# Redesigning a minibinder against Avd

Target, the diversity-generating retroelement protein Avd from Nitrospira sp.: MADEGAGTLPTAVTKAYDVLLWLINHVGKFPRSHRFVLGDRIESRMLAVLEALVLAAYTRDKKVYLQQANGDVQVLRLLVRAGKDLGFTSTKQYEFISRELVDLGCQIGGWTKTQTG

Starting binder, 73 residues: LERFLREYLSEEDARRFAEEFIREFSGLGSPEEALRRMFKFLHERLRQGRITVLQFAKVVFALVREFERRARQ

Co-folded model of the target and the binder:
Amino acid sequence: MADEGAGTLPTAVTKAYDVLLWLINHVGKFPRSHRFVLGDRIESRMLAVLEALVLAAYTRDKKVYLQQANGDVQVLRLLVRAGKDLGFTSTKQYEFISRELVDLGCQIGGWTKTQTG
Amino acid sequence: LERFLREYLSEEDARRFAEEFIREFSGLGSPEEALRRMFKFLHERLRQGRITVLQFAKVVFALVREFERRARQ
Repeated sequence: MADEGAGTLPTAVTKAYDVLLWLINHVGKFPRSHRFVLGDRIESRMLAVLEALVLAAYTRDKKVYLQQANGDVQVLRLLVRAGKDLGFTSTKQYEFISRELVDLGCQIGGWTKTQTG
Repeated sequence: LERFLREYLSEEDARRFAEEFIREFSGLGSPEEALRRMFKFLHERLRQGRITVLQFAKVVFALVREFERRARQ
């Protein structure tokens, strides 16, 4: 770990938490008929991203967790697009959250590069 | 810890979780193992409908901030 866990939390963890909170509020506004099918999947995937990044922050061999988080972020981008295509997410909301997920992916990618190579 | 958890969990769940977490983190396990057991506990409560995803997220973030606070000591 770059700082040996001296109280510096990787920004990707904080970003993931903020994105998760936004998504929780957003999918809570989905029609009930689709909240179970799509909304819950979005929440579950984003929660999994947060969990993986927290584990990476406190684990010596971080690669598996960072790879898992990256994969989940890519799935999330597809799921939020589905929300837009179904009319649950406005174009502006979609552009916002899509940009946030891309940024999170970049932070995970940057973090991954600092590991043994 | 238990005090923070009562904001999000029932008194029984907060107490049980705090005891399990202290045991794993304070003497016998790695931070990774403690986090995995914390996540397993929270997922079980989420599956049972006893907590929401929001409560789950807030507990996780509060614990991470507690870890940061202890690391600064």

The site is a largely hydrophobic helical surface bordered by the target's N-terminal loop. Binder helix 3 lies against target Glu51, Val54, Leu55, Tyr58, Thr59 and Tyr65. Binder helix 4 runs from target Ile24, past Leu20, Leu47, Leu50 and Tyr17, to Leu9 and Tyr58. All structures and binding effects here are computed, not measured.

Each step modifies the running best, initially the starting binder.

## Step 1: E68Q, A71L

Binder Glu68 rests against target Gly7 and Leu9, while Ala71 grazes that glycine. Predicted binding is much weaker, and both substitutions are dropped. Gln68 hydrogen-bonds to the backbone of target Thr8, and both new side chains reach target Tyr58. These added contacts do not explain the loss.

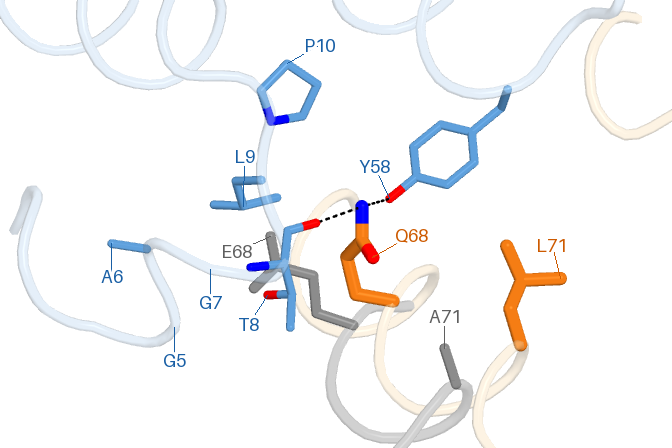
E68Q and A71L near target Gly7, Thr8, Leu9 and Tyr58, with old side chains gray, new ones orange and target residues blue. Dashes in these pictures mark polar contacts in a single prediction; only those that persist from model to model count as bonds in the text.

## Step 2: R36L, F56L, K58M

Binder Arg36 hydrogen-bonds to target Tyr65, Phe56 covers target Leu47 and Glu51, and Lys58 brushes target Tyr17. Predicted affinity is about the same, so the running best stands. Leu36 shifts to target Leu55, Leu56 keeps target Leu47, and Met58 stays peripheral. Neither the arginine's hydrogen bond nor the ring at binder position 56 appears essential.

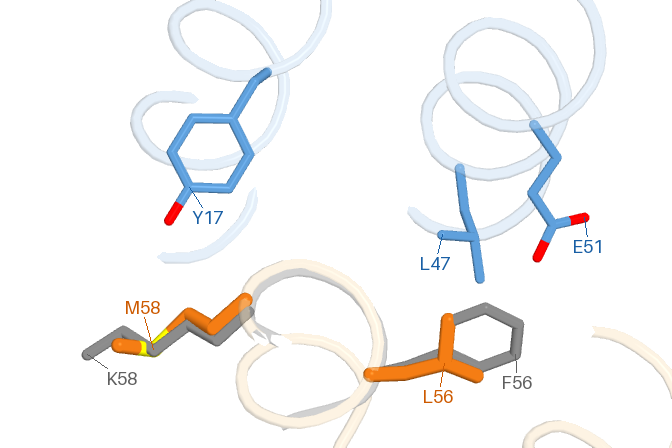
F56L and K58M beside target Tyr17, Leu47 and Glu51.

## Step 3: R65M, A71K

Binder Arg65 has no steady target contact, and Ala71 only skims target Gly7. Together the substitutions give stronger predicted binding, and this design becomes the running best.

Met65 lightly touches target Leu9, and Lys71 does the same at target Tyr58. Elsewhere, binder Phe61 gains target Thr14, and Glu68 hydrogen-bonds to target Thr8. Helix 4 may sit better against the loop, though neither substitution can be credited alone.

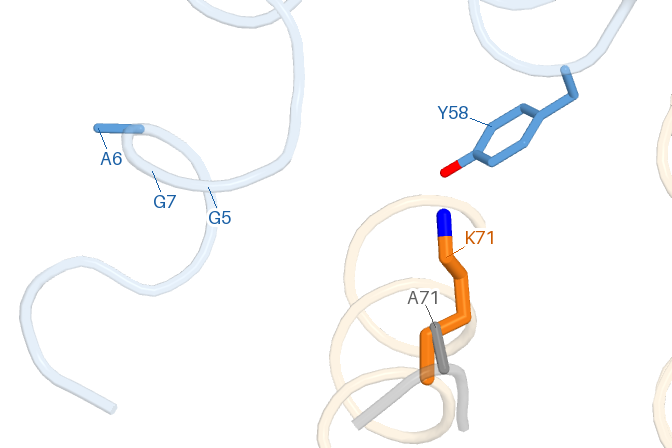
A71K near target Gly5, Ala6, Gly7 and Tyr58.

## Step 4: K58Y, F67M

Binder Lys58 sits at the fringe of target Tyr17, and Phe67 leans on target Tyr58. Predicted affinity hardly moves, and neither substitution is kept. The new tyrosine reaches target Leu21, while Met67 holds the contact with target Tyr58, suggesting that a nonaromatic hydrophobic side chain can serve there.

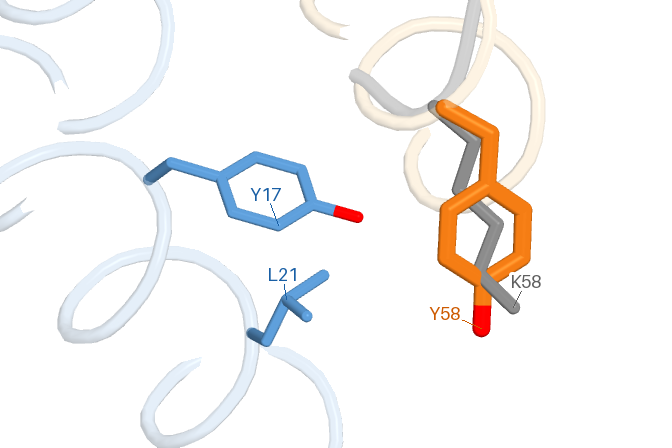
K58Y beside target Tyr17 and Leu21.

## Step 5: R36K, F56L

Binder Arg36 hydrogen-bonds to target Tyr65, and Phe56 meets target Leu47 and Glu51. With predicted binding essentially unchanged, the running best stays. Lys36 preserves the hydrogen bond and Leu56 still touches target Leu47, which probably makes both adequate replacements. The bond from binder Glu68 to target Thr8 disappears at no evident cost.

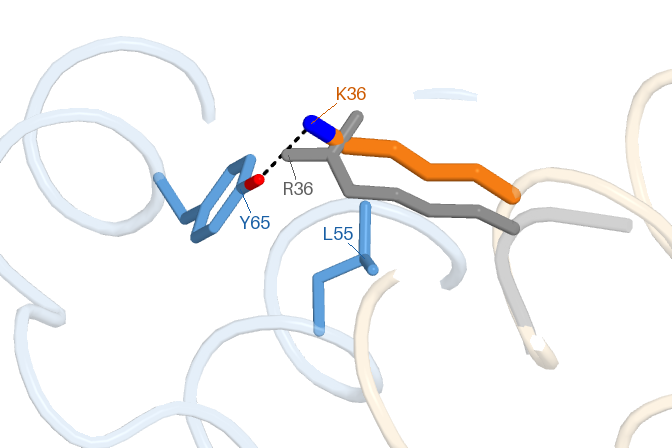
R36K near target Leu55 and Tyr65.

## Step 6: E32D, K71E

Binder Glu32 touches target Thr59 and hydrogen-bonds to target Tyr65, while Lys71 grazes target Tyr58. The pair has far lower predicted affinity and is discarded. The shorter Asp32 keeps the threonine contact but loses the hydrogen bond, and Glu71 finds no steady partner. The charge reversal near binder Glu68 may be unfavorable, but its effect is not isolated.

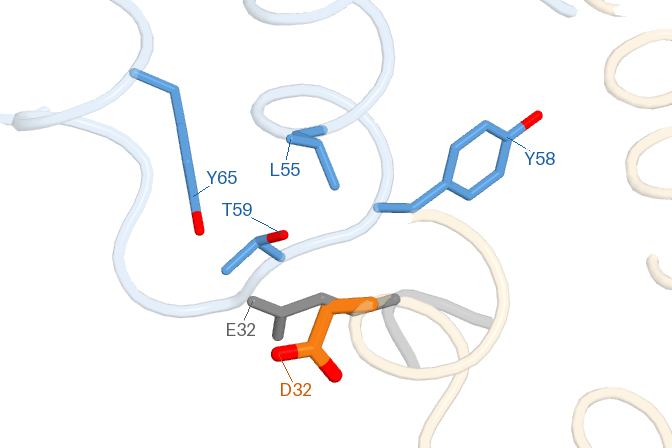
E32D among target Leu55, Tyr58, Thr59 and Tyr65.

## Step 7: L35N, F39S

Binder Leu35 and Phe39 share target Val54 and Leu55, and also reach target Tyr58 and Glu51, respectively. Much weaker predicted binding rules this variant out. Asn35 retains only target Leu55, and Ser39 hydrogen-bonds to target Glu51. That bond seems poor compensation for uncovering a hydrophobic patch.

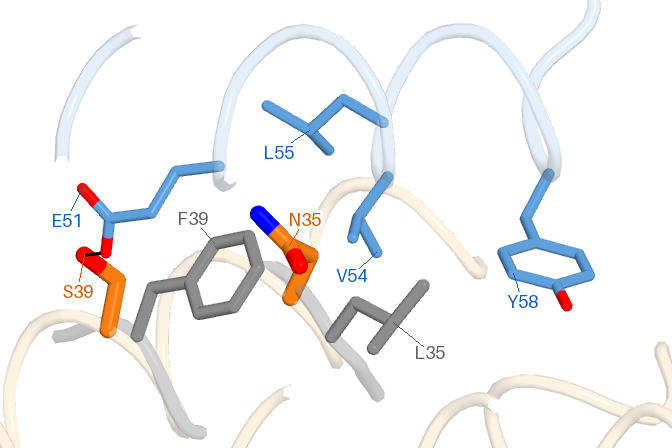
L35N and F39S against target Glu51, Val54, Leu55 and Tyr58.

## Step 8: L35R, H43N, F67Y

Binder Leu35 spans target Val54, Leu55 and Tyr58, His43 hydrogen-bonds to target Glu51, and Phe67 adjoins target Tyr58. Predicted affinity is far lower, and nothing carries forward. Arg35 keeps only target Tyr58, which Tyr67 also touches, while Asn43 loses the hydrogen bond. A charge beside the hydrophobic patch and the missing bond could both contribute.

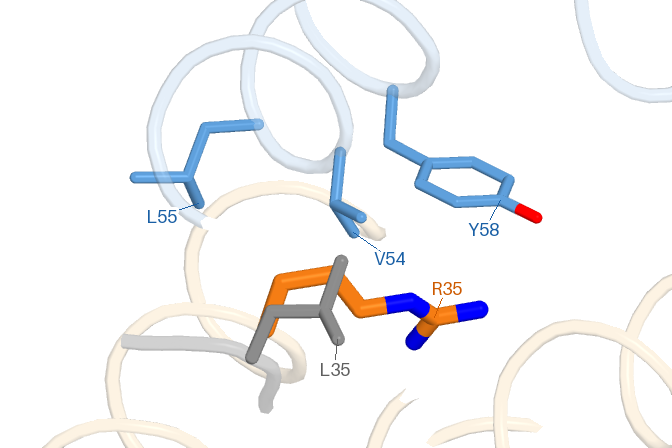
L35R against target Val54, Leu55 and Tyr58.

## Step 9: E32G, L35A

Binder Glu32 engages target Thr59 and Tyr65, next to Leu35 on target Val54, Leu55 and Tyr58. Predicted binding holds roughly level, and the running best is retained. Ala35 scarcely reaches target Leu55, but Gly32 forms a main-chain hydrogen bond with the backbone of target Tyr58. A closer backbone approach may offset the lost side-chain contacts.

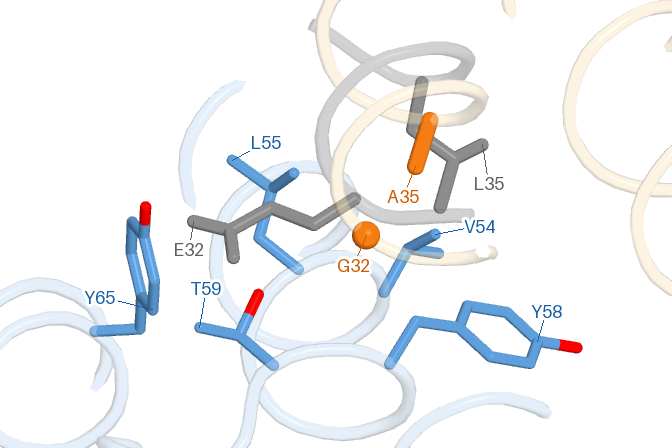
E32G and L35A near target Val54, Leu55, Tyr58, Thr59 and Tyr65.

## Step 10: P31I, F39I, K58G

Binder Phe39 covers target Glu51, Val54 and Leu55, whereas Pro31 and Lys58 merely brush target Tyr58 and Tyr17, respectively. The variant is predicted to bind much more weakly and is set aside. Ile31 settles against target Tyr58, but Ile39 retains only target Leu55, and binder Glu32 loses its hydrogen bond. Isoleucine probably lacks the ring's reach, and Gly58 may destabilize helix 4.

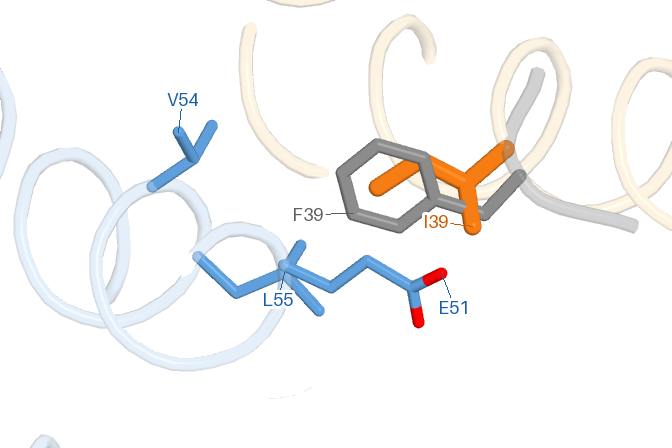
F39I against target Glu51, Val54 and Leu55.

## Step 11: F61N, F67Y

Binder Phe61 lies on target Thr14 and Tyr17, and Phe67 on target Tyr58. Far lower predicted affinity leaves the running best in place. The variant cannot be placed reliably on the target, so its contacts are unknown. Loss of hydrophobic bulk at binder position 61 is a plausible cause, although F67Y may contribute.

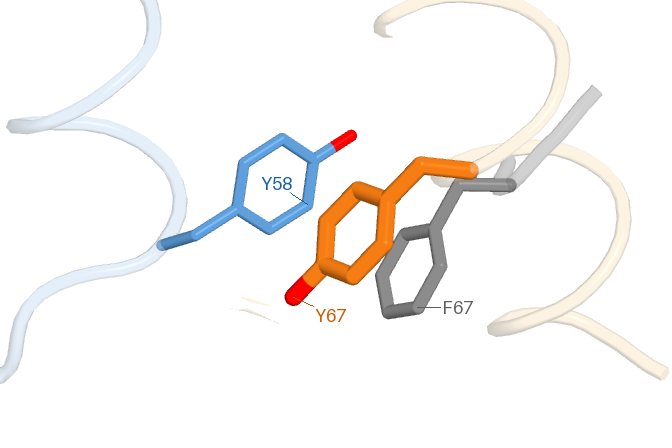
F67Y near target Tyr58, with the variant laid onto the running best's pose.

## Step 12: R36L, F39Y, L54A

Binder Arg36 bonds to target Tyr65, Phe39 spans target Glu51, Val54 and Leu55, and binder Leu54 meets target Ile24. Predicted binding is much weaker, so all three are dropped. Leu36 moves to target Thr59, Ala54 makes only glancing contact, and binder Glu32 loses its partners. Neither Tyr39 nor Leu35 holds target Val54. Since R36L is tolerated in step 2, the added hydroxyl and the shortened binder residue 54 are likelier causes.

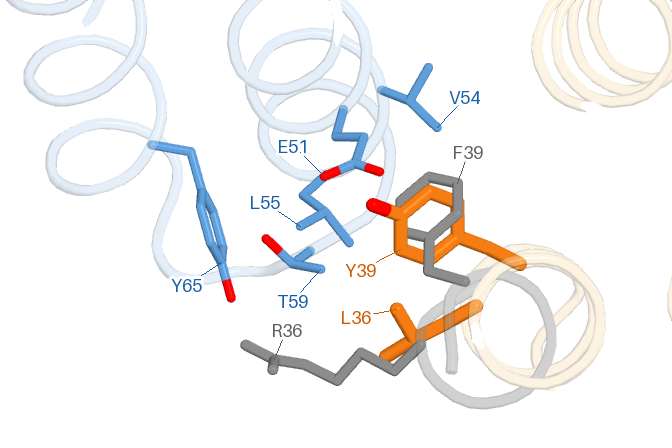
F39Y and R36L near target Glu51, Val54, Leu55, Thr59 and Tyr65.

## Step 13: L35K, L54E, F67L

Binder Leu35 sits on the patch around target Leu55, Leu54 on target Ile24, and Phe67 on target Tyr58. This combination is discarded for its far lower predicted affinity. No trustworthy bound arrangement emerges, so contacts offer no explanation. Introducing charges at two hydrophobic contacts is presumably costly.

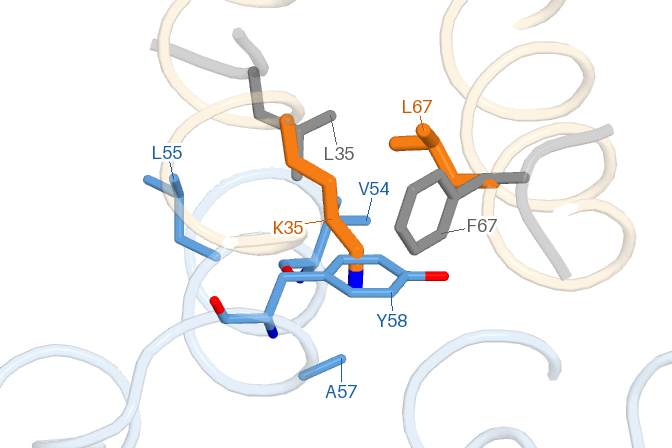
L35K and F67L near target Val54, Leu55 and Tyr58, with the variant superimposed on the running best's pose.

## Step 14: E32R, M65E

Binder Glu32 contacts target Thr59 and Tyr65, and Met65 grazes target Leu9. Predicted binding comes out much weaker, and the running best stands. Arg32 keeps only the threonine, and Glu65 has no steady contact. Because step 9 tolerates removing Glu32, the new charges or the arginine's bulk may matter more than the lost glutamate.

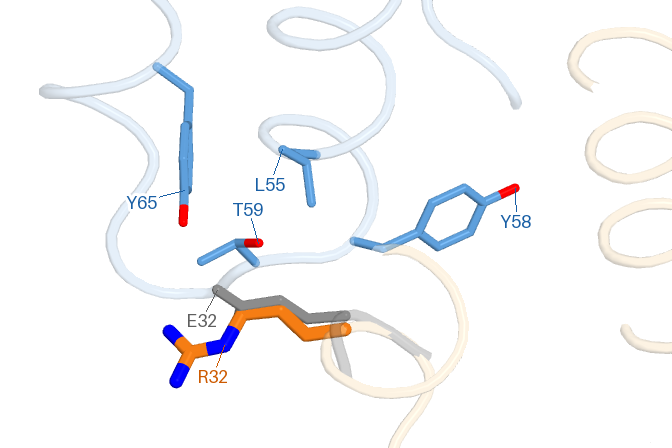
E32R among target Leu55, Tyr58, Thr59 and Tyr65.

## Step 15: F39W, A57G

Binder Phe39 lies across target Glu51, Val54 and Leu55, and Ala57 nestles against target Leu20. Predicted affinity is lower, and the pair is not kept. Trp39 preserves the phenylalanine's partners, while Gly57 only skims its surroundings. Glycine's missing methyl group and poor helix propensity may be responsible, though a cost from the larger ring is also possible.

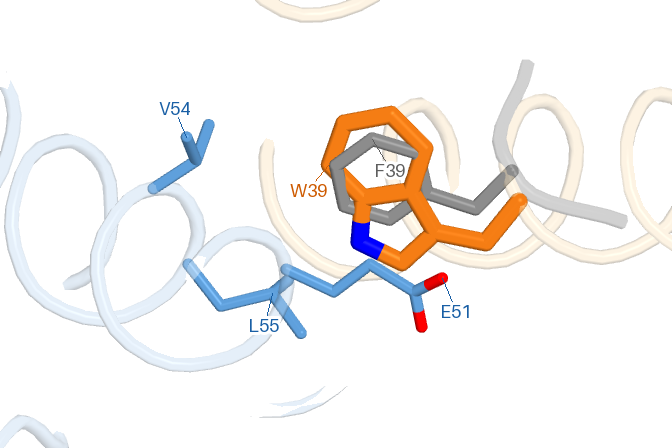
F39W against target Glu51, Val54 and Leu55.

## Step 16: F56M, F61W, F67L

Binder Phe56 touches target Leu47 and Glu51, Phe61 meets target Thr14 and Tyr17, and Phe67 rests on target Tyr58. Predicted affinity is higher, and all three substitutions enter the running best.

Trp61 keeps the old ring's partners and adds target Leu9 and Val13. Met56 retains target Leu47, Leu67 retains target Tyr58, and binder Val60 picks up target Leu50. The indole's broader coverage is a plausible source of the gain, but no variant isolates it.

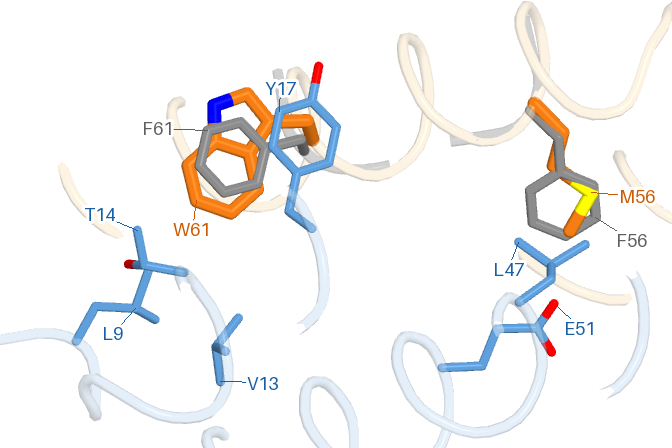
F61W and F56M among target Leu9, Val13, Thr14, Tyr17, Leu47 and Glu51.

## The resulting design

Best design overall: LERFLREYLSEEDARRFAEEFIREFSGLGSPEEALRRMFKFLHERLRQGRITVLQMAKVVWALVMELERRKRQ

It carries R65M and A71K from step 3, plus F56M, F61W and F67L from step 16. Predicted binding is stronger than at the start, and the interface is modelled with confidence. Binder Glu68 now hydrogen-bonds to target Tyr58, with Lys71 lying alongside.

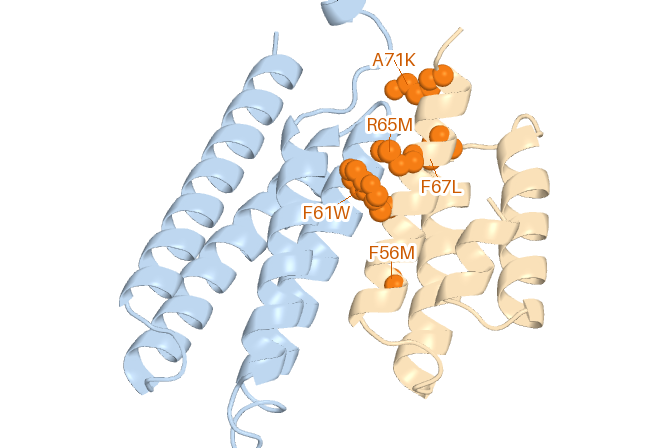
The whole final complex, with the target pale blue, the binder pale orange and side chains that differ from the start as orange spheres.

## What this target wants from a binder

Every step combines substitutions, so preferences at single positions are inferences. On binder helix 4, the predictions favor a continuous hydrophobic face: Val53 and Leu54 on target Ile24, Ala57 on target Leu20, Val60 on target Leu50, Val64 on target Leu9, and a large aromatic at 61 beside target Tyr17. Binder positions 56 and 67 accept phenylalanine, leucine or methionine. Toward the helix end, the favored combination is Met65, Glu68 and Lys71.

On binder helix 3, the predictions favor Phe39 and Leu35 over target Val54 and Leu55, flanked by hydrogen bonds from His43 to target Glu51 and from Glu32 to target Tyr65. Gly32 with Ala35 is a comparable alternative. Binder position 36 is permissive, as is 58 on helix 4.

The predictions argue against polar or charged side chains at binder positions 35, 54 and 61, glutamate at 65 or 71, and aspartate or arginine at 32. Gly57, Tyr67 and every tested replacement of Phe39 also appear only in designs with weaker predicted binding.